Nanobody design against a 7TM-DISM receptor extracellular domain

The target was a 7TM-DISM receptor extracellular domain-containing protein from Campylobacterota.

Target sequence: MRLLFITFSLCIHLFGYDAFEIKSSLENFNSAPYTFYIQDKNNSLSSEDILTHQDLTQLKRNGQLANMLSPFWSRLEIKNGTDRIRHLILYNILPGTNYIDVYLYKNNTLEKKYLLGDMRKQSSKETLGRYAMFELLLEADAAYTIVSKVENYSIVNLSWILSDSNLFMTEESKKLGTVNNSVSIW

Starting nanobody, numbered sequentially along the chain: QVQLVESGGGSVQAGGSLRLSCAASGRTSSIYTMAWFRQAPGKERENVAVILVNSGVTYYAESVKGRFTISRDNAKNTVYLQMNSLKPEDTAVYYCAAANKFSSDVVAPSTYDYWGQGTQVTVSS

Predicted starting complex, target first:
Amino acid sequence: MRLLFITFSLCIHLFGYDAFEIKSSLENFNSAPYTFYIQDKNNSLSSEDILTHQDLTQLKRNGQLANMLSPFWSRLEIKNGTDRIRHLILYNILPGTNYIDVYLYKNNTLEKKYLLGDMRKQSSKETLGRYAMFELLLEADAAYTIVSKVENYSIVNLSWILSDSNLFMTEESKKLGTVNNSVSIW
Amino acid sequence: QVQLVESGGGSVQAGGSLRLSCAASGRTSSIYTMAWFRQAPGKERENVAVILVNSGVTYYAESVKGRFTISRDNAKNTVYLQMNSLKPEDTAVYYCAAANKFSSDVVAPSTYDYWGQGTQVTVSS
């Protein structure tokens, strides 16, 4: 009985894309295996086009793509499989990426847009300030789609690294040698 | 440390609106998360809304979605709760809360280190 449902879900996922289901705490989780992408050769796609796109390519684990002087779009579907709200920090694995636009969807409705990247407004001189990063609050049992548009002069990496906020900030506090200082990565 | 002072509570007819304010003072630079909670007589204190200070990301309890809005004025270190379409069920003491550390459970009262004194909101039918 369970195997038949798994087979049906697998058939759906073979025509679609697998979502990552969060069931436990995360520390430096590489989401590339659950990420799909397309090159926007004509710079003509919208985030809505990506949200429903049927023919995306699965991202390799290292997440790296050759620069073809055009934008790349990625789609990452995640589900908070826990009964609690979760506060996550996401950062792009490649520091110094020029522009990253992030579109957070819940149930096909745009919840929030983030404008990231090293060529945007400089906010900090911290050594970690070159990473594009943002935070999310994921409601219990809810599914979200993260659509990203990446533009970079050099190589492109579409990998987001996910951590629960308390685990992320604890690690950064150890690197900075103090618990009381905020990490100035925002 | 951090002190939180609520204002704006009062009595209103059902369908009305109120705006609560929470002014933060003291060592506010370490505050990462602010929230509103409420407690009706004989009930547990419950989360109403959350705002992440740096990103402006918000969360709302299901019972208030579409009616309440949390916002923050960073320059004044003040958090607001705009309450529209008020119902008798919204009658409670409303508390402002702040956390100086990250936690994955932003709706739990235990996450918050600092609390205001509370302000009464009463909604009559």

All structures were computer models, and the effects on binding were predicted from their interfaces rather than measured.

1. Following S29N, predicted binding to the target was essentially unaltered. Ser29, in the binder's CDR1, had only grazed target Ser182. The asparagine formed a backbone hydrogen bond with target Lys125, while in CDR3 the binder's Phe102 lost its contact with target Trp186. The gain and loss may have cancelled, or neither may have mattered much. The starting design remained the parent.

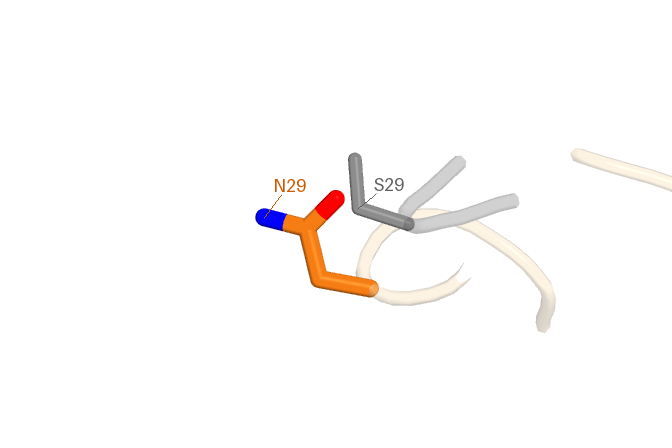
S29N, with no target residue near enough to draw; close-ups show the old side chain in gray, the new one in orange and target residues in blue. Throughout, dashed lines are the polar contacts of just the one model drawn; the description keeps to bonds found in a majority of the models.

2. The S55K variant's predicted affinity sank far below the parent's. In CDR2, Ser55 had rested against target Glu135 and hydrogen-bonded to it through both side chain and backbone. With lysine, no reliable binding arrangement emerged. A positive charge beside a glutamate might seem attractive, but a long, flexible side chain probably could not reproduce the close fit of the small hydroxyl.

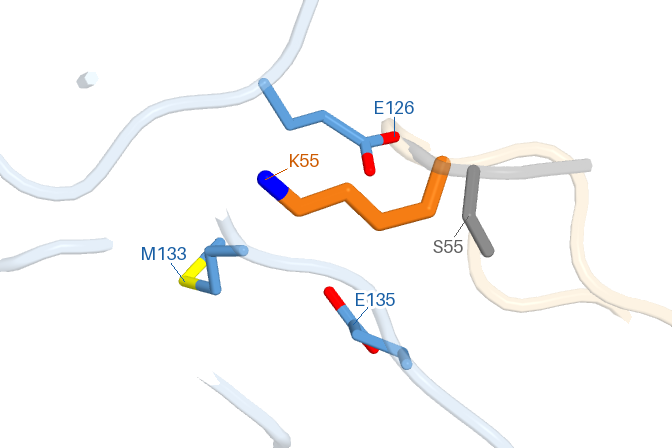
S55K with target Glu126, Met133 and Glu135.

3. The D105E mutant looked like a step backward in the predictions. Asp105 in CDR3 had formed a salt bridge with Arg84, in a target loop, and glutamate formed one too. The contacts therefore did not explain the decline, although the extra methylene may have made the same pairing less comfortable.

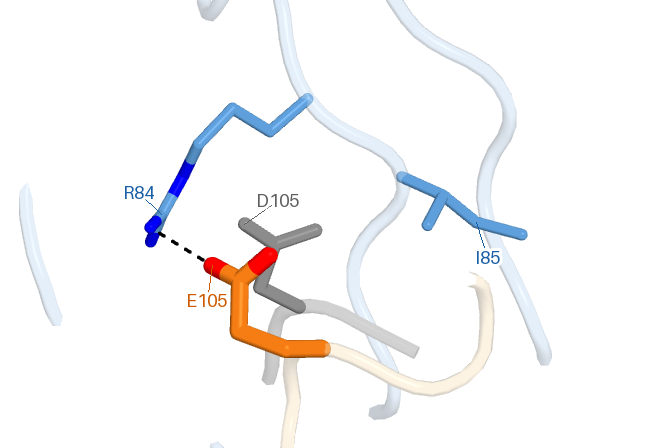
D105E with target Arg84 and Ile85.

4. When Y59R was assessed, the binder was predicted to underperform the parent. The ring of Tyr59 in CDR2 had lain against target Ile85 and Glu139. Arginine kept the Ile85 contact, reached target Leu137 and formed a salt bridge with Glu139. However, the binder's framework residue Lys65 lost its own bridge to that glutamate, and binder Phe102 lost target Trp186. The new ion pair thus seemed to replace an existing one, at the price of an aromatic surface.

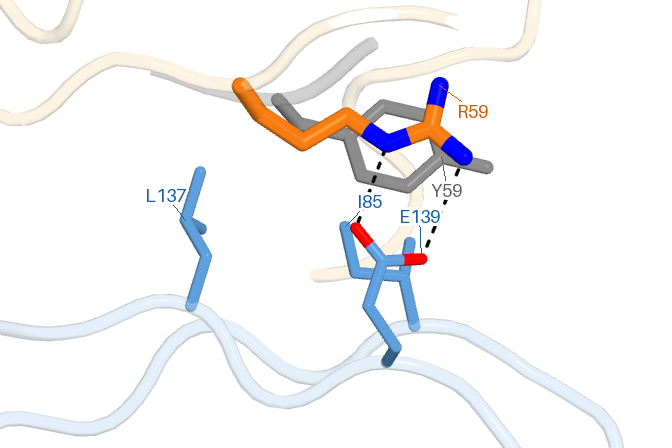
Y59R with target Ile85, Leu137 and Glu139.

5. Predicted binding under S55G was severely impaired. Glycine removed the binder hydroxyl that had bonded to target Glu135, and the complex could no longer be modelled with confidence. It would also have made this part of CDR2 more flexible. Together with the lysine result, this suggested that the position needed serine's particular combination of small size and hydrogen bonding.

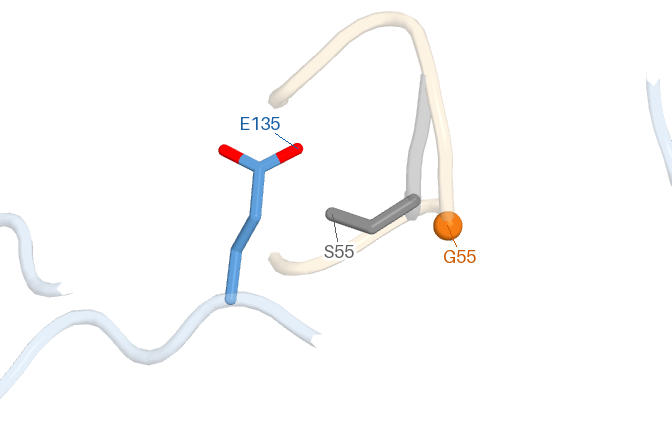
S55G with target Glu135.

6. The binder with S29E was expected to bind about as avidly as the parent. Glutamate gave up the serine's faint contact with target Ser182 and found no lasting partner. Since serine, asparagine and glutamate all fared alike, this CDR1 position probably lay outside the working part of the interface.

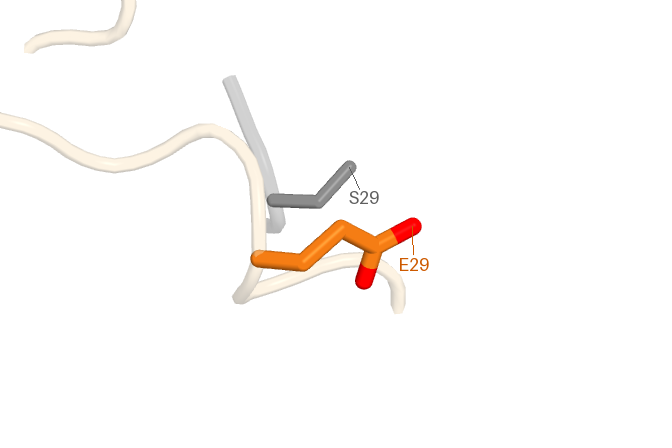
S29E, with no target residue close enough to be drawn.

7. Following S30H, computed binding was also little changed. Ser30 in CDR1 had brushed target Ser182, and histidine brushed target Ser184 instead. Trading one marginal contact near the end of the target chain for another apparently offered nothing, even with a larger side chain.

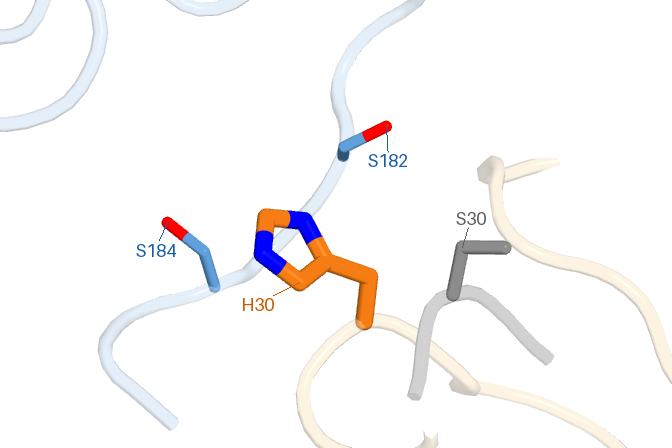
S30H with target Ser182 and Ser184.

8. The N54Y variant's affinity was predicted to fall well below the parent's. Asn54 in CDR2 had made only light contact with target Glu135 and Trp186, yet tyrosine left the binder without a dependable placement on the target. The ring may have crowded the site or disturbed the loop carrying the neighbouring Ser55. Sparse contacts did not mean that a position was free to vary.

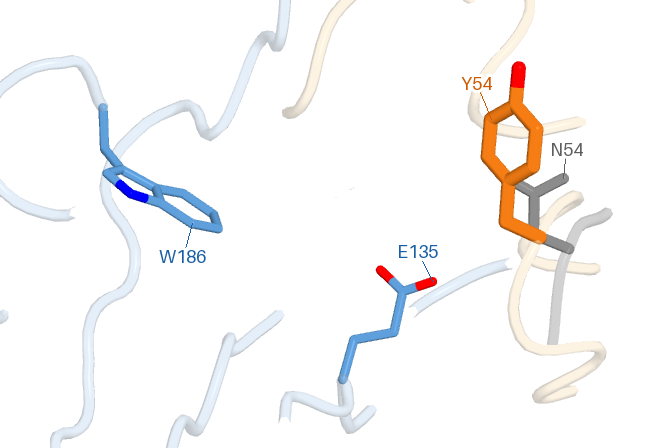
N54Y with target Glu135 and Trp186.

9. The S103R mutant looked like an improvement in the predictions, and it became the new parent. At this CDR3 position, serine and arginine alike only skimmed target His87, Ser165 and Asn166. The difference appeared next door, where binder Ser104 gained hydrogen bonds to the backbone of target His87 and to target Asp164. The benefit was therefore probably indirect, arising from the way the loop settled against the target strands.

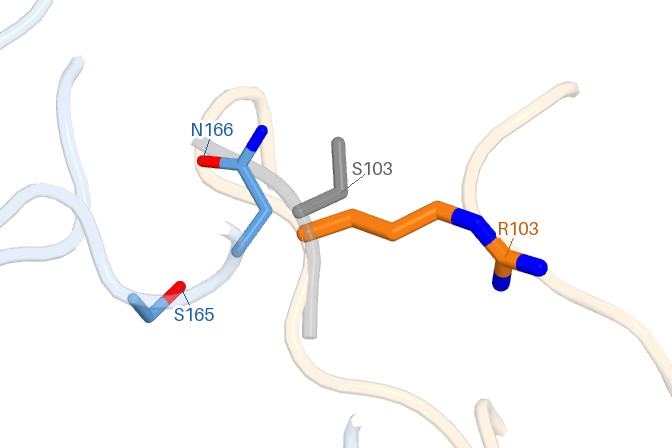
S103R with target Ser165 and Asn166.

10. On assessment, K101P was predicted to underperform the new parent. Neither lysine nor proline at this CDR3 position held a steady contact with the target. Nevertheless, binder Phe102 came away from target His87, and binder Ser104 lost its hydrogen bonding to the His87 backbone. Proline restricts backbone angles, so it probably bent the loop out of the shape that these neighbours needed.

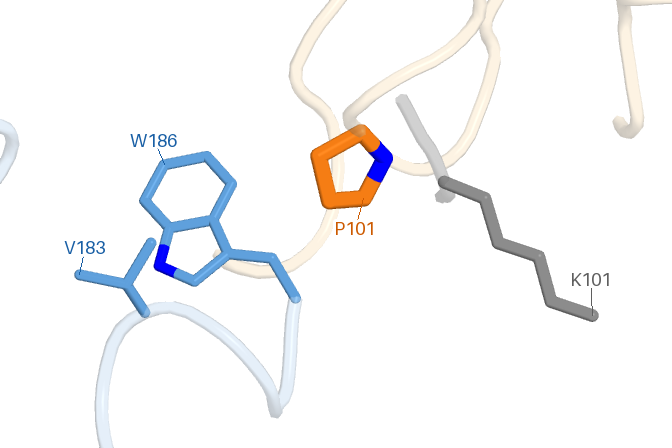
K101P with target Val183 and Trp186.

11. Binding under R103P was predicted to be impaired. Proline still lightly touched target His87 and Ser165, though no longer Asn166, and binder Ser104 again lost its bonds to the His87 backbone. In CDR2, the backbone hydrogen bond of Ser55 shifted from target Glu135 to target Lys112. Both prolines thus disrupted the same pairing, which suggested that CDR3 had to present its main chain to the target strand in a particular geometry.

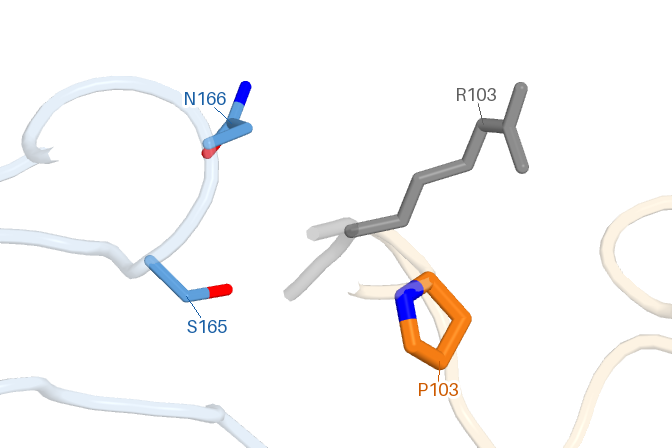
R103P with target Ser165 and Asn166.

12. The binder with L52F was expected to bind far less avidly than the parent. Leu52 in CDR2 had nestled against His87, Glu135 and Leu137, all on target strands. Phenylalanine yielded no trustworthy model of the complex. Although it preserved the hydrophobic character, its larger, rigid ring probably did not fit a space that leucine already filled.

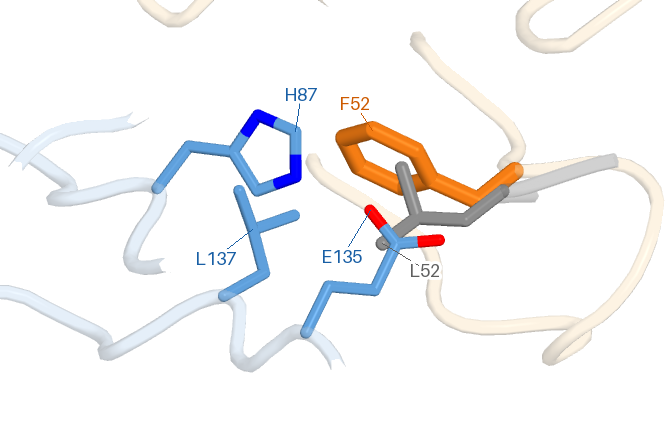
L52F with target His87, Glu135 and Leu137.

13. Following N54L, predicted binding was reduced. In this parent, binder Asn54 only grazed target Glu135, whereas leucine made a hydrophobic contact with target Ile185. That added contact did not account for the decline. Since leucine and tyrosine had both fared worse, the compact, polar asparagine may have mattered mainly for the shape of CDR2.

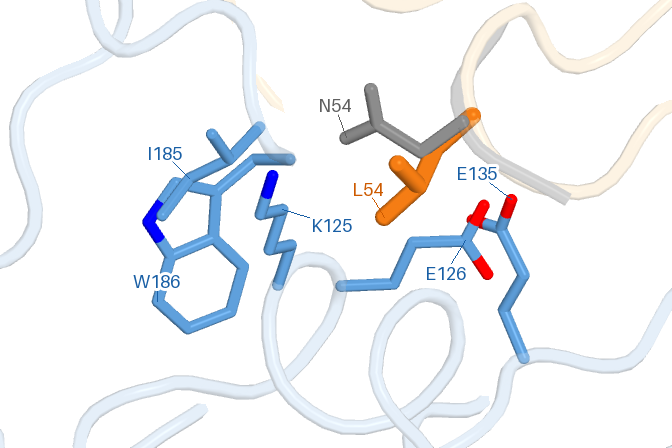
N54L with target Lys125, Glu126, Glu135, Ile185 and Trp186.

14. The V57W variant's predicted affinity rose above the parent's, and the mutation was carried forward alongside Arg103. Val57 in CDR2 had touched target Lys112, Tyr114 and Leu137. Tryptophan spread across target Leu104, Lys112, Glu135, Leu136, Leu137 and Tyr144, and hydrogen-bonded to Tyr114 and the Glu135 backbone. Binder Ser55 also gained a backbone hydrogen bond to target Lys112 and a contact with target Tyr114. The broad indole apparently covered a largely nonpolar patch on the strands that valine had been too small to fill.

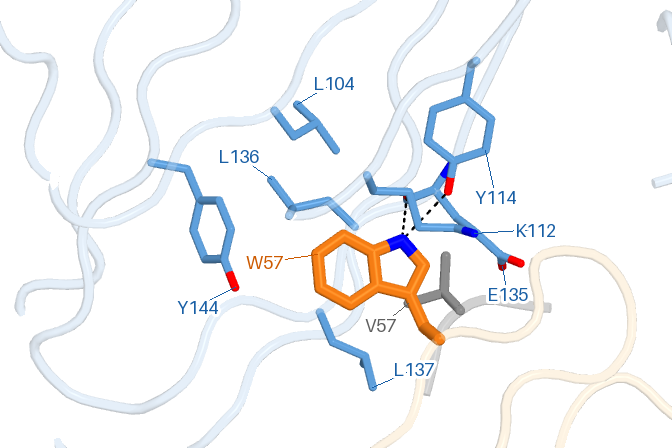
V57W with target Leu104, Lys112, Tyr114, Glu135, Leu136, Leu137 and Tyr144.

15. Tried again in the Trp57 parent, D105E once more looked like a step backward in the predictions. Here binder Asp105 only brushed target Arg84 and Ile85, while glutamate formed a salt bridge with Arg84. At the same time, binder Ser104 lost a hydrogen bond to the backbone of target His87, and binder Val106 lost contact with that histidine. Accommodating the longer side chain may have displaced CDR3, costing more than the ion pair returned.

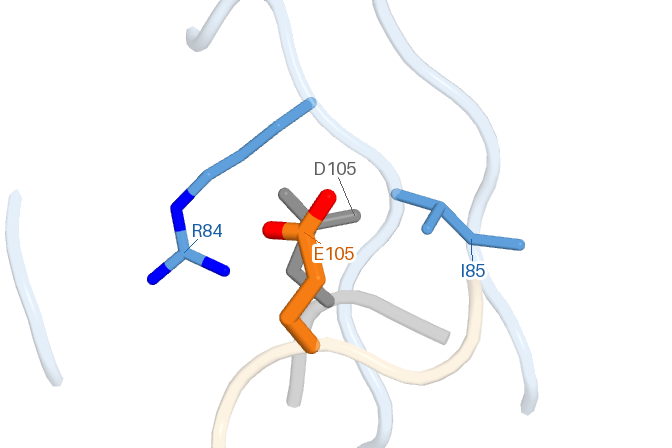
D105E in the Trp57 background, with target Arg84 and Ile85.

16. When R103I was assessed, the binder was predicted to outperform the parent, and this design took its place. Binder Arg103 had by then formed a backbone hydrogen bond with Ser165, in a target helix. Isoleucine kept that bond and added another to target His87, although binder Val106 lost its His87 contact. The positive charge was evidently dispensable. Isoleucine's branched side chain favors an extended backbone, which may have suited pairing with the target strand.

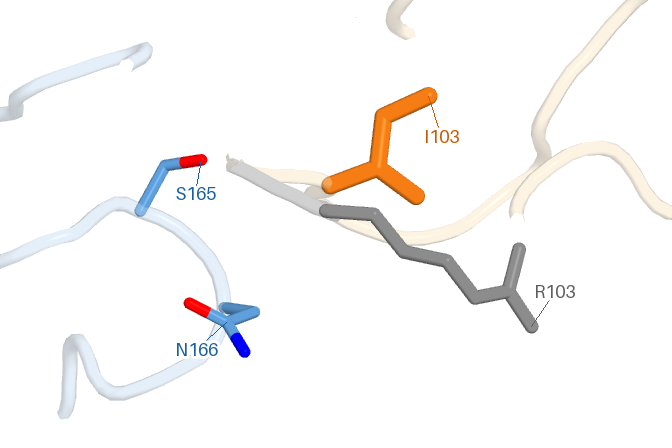
R103I with target Ser165 and Asn166.

17. Predicted binding under D105S was greatly impaired. Binder Asp105 had rested against target Arg84, and with serine no convincing complex was obtained. The negative charge may have mattered near that arginine even without a steady salt bridge, or aspartate may have supported the loop's shape. As glutamate had also fared worse, both charge and length seemed to count.

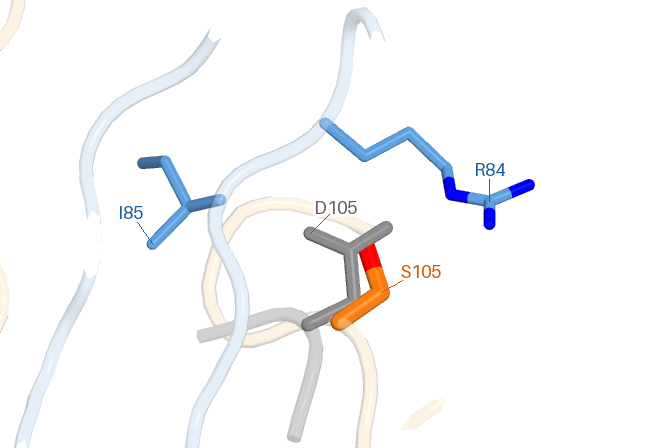
D105S with target Arg84 and Ile85.

The best design overall was design 16, which differed from the starting nanobody by V57W/S103I. It was predicted to bind far better than the start, and its interface was modelled with confidence.

Final sequence: QVQLVESGGGSVQAGGSLRLSCAASGRTSSIYTMAWFRQAPGKERENVAVILVNSGWTYYAESVKGRFTISRDNAKNTVYLQMNSLKPEDTAVYYCAAANKFISDVVAPSTYDYWGQGTQVTVSS

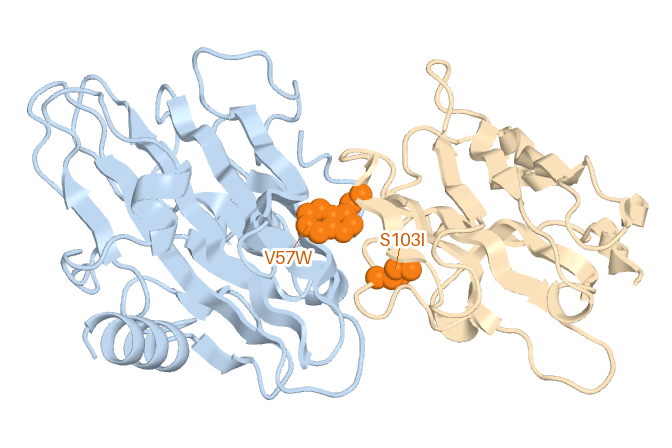
The final complex, with the target in pale blue, the binder in pale orange and the side chains that differ from the start as orange spheres.

The predictions favored an interface carried by CDR2 and CDR3, while the mutations at CDR1 positions 29 and 30 made little difference. In CDR2, they favored a large aromatic residue at position 57, where tryptophan covered target Leu104, Lys112, Leu136, Leu137 and Tyr144. Its hydrogen bonds did not persist in the final model, so surface coverage was probably its main contribution. Nearby, the preferred binder residues were a snug leucine at 52, a compact asparagine at 54, a serine at 55 to bond with target Glu135, and a tyrosine at 59 against target Ile85 and Glu139.

In CDR3, the models favored a backbone able to pair with target His87. Isoleucine did best at binder position 103, and the adjacent Ser104 hydrogen-bonded to target Arg84, His87 and Asp164. Aspartate was preferred at binder position 105, beside target Arg84. The binder's Phe102, Val106 and Val107 supplied nonpolar contacts around target Ile85, Ile89 and Leu137, though these positions were never varied.

The predictions disfavored aromatic bulk at binder positions 52 and 54, leucine at 54, lysine or glycine at 55, proline at 101 or 103, and glutamate or serine at 105. They also disfavored the salt bridges introduced through binder Arg59 and Glu105, which came with losses elsewhere. Above all, they favored filling the open patch on the target's strands while preserving the hydrogen bonds to Glu135 and the His87 backbone.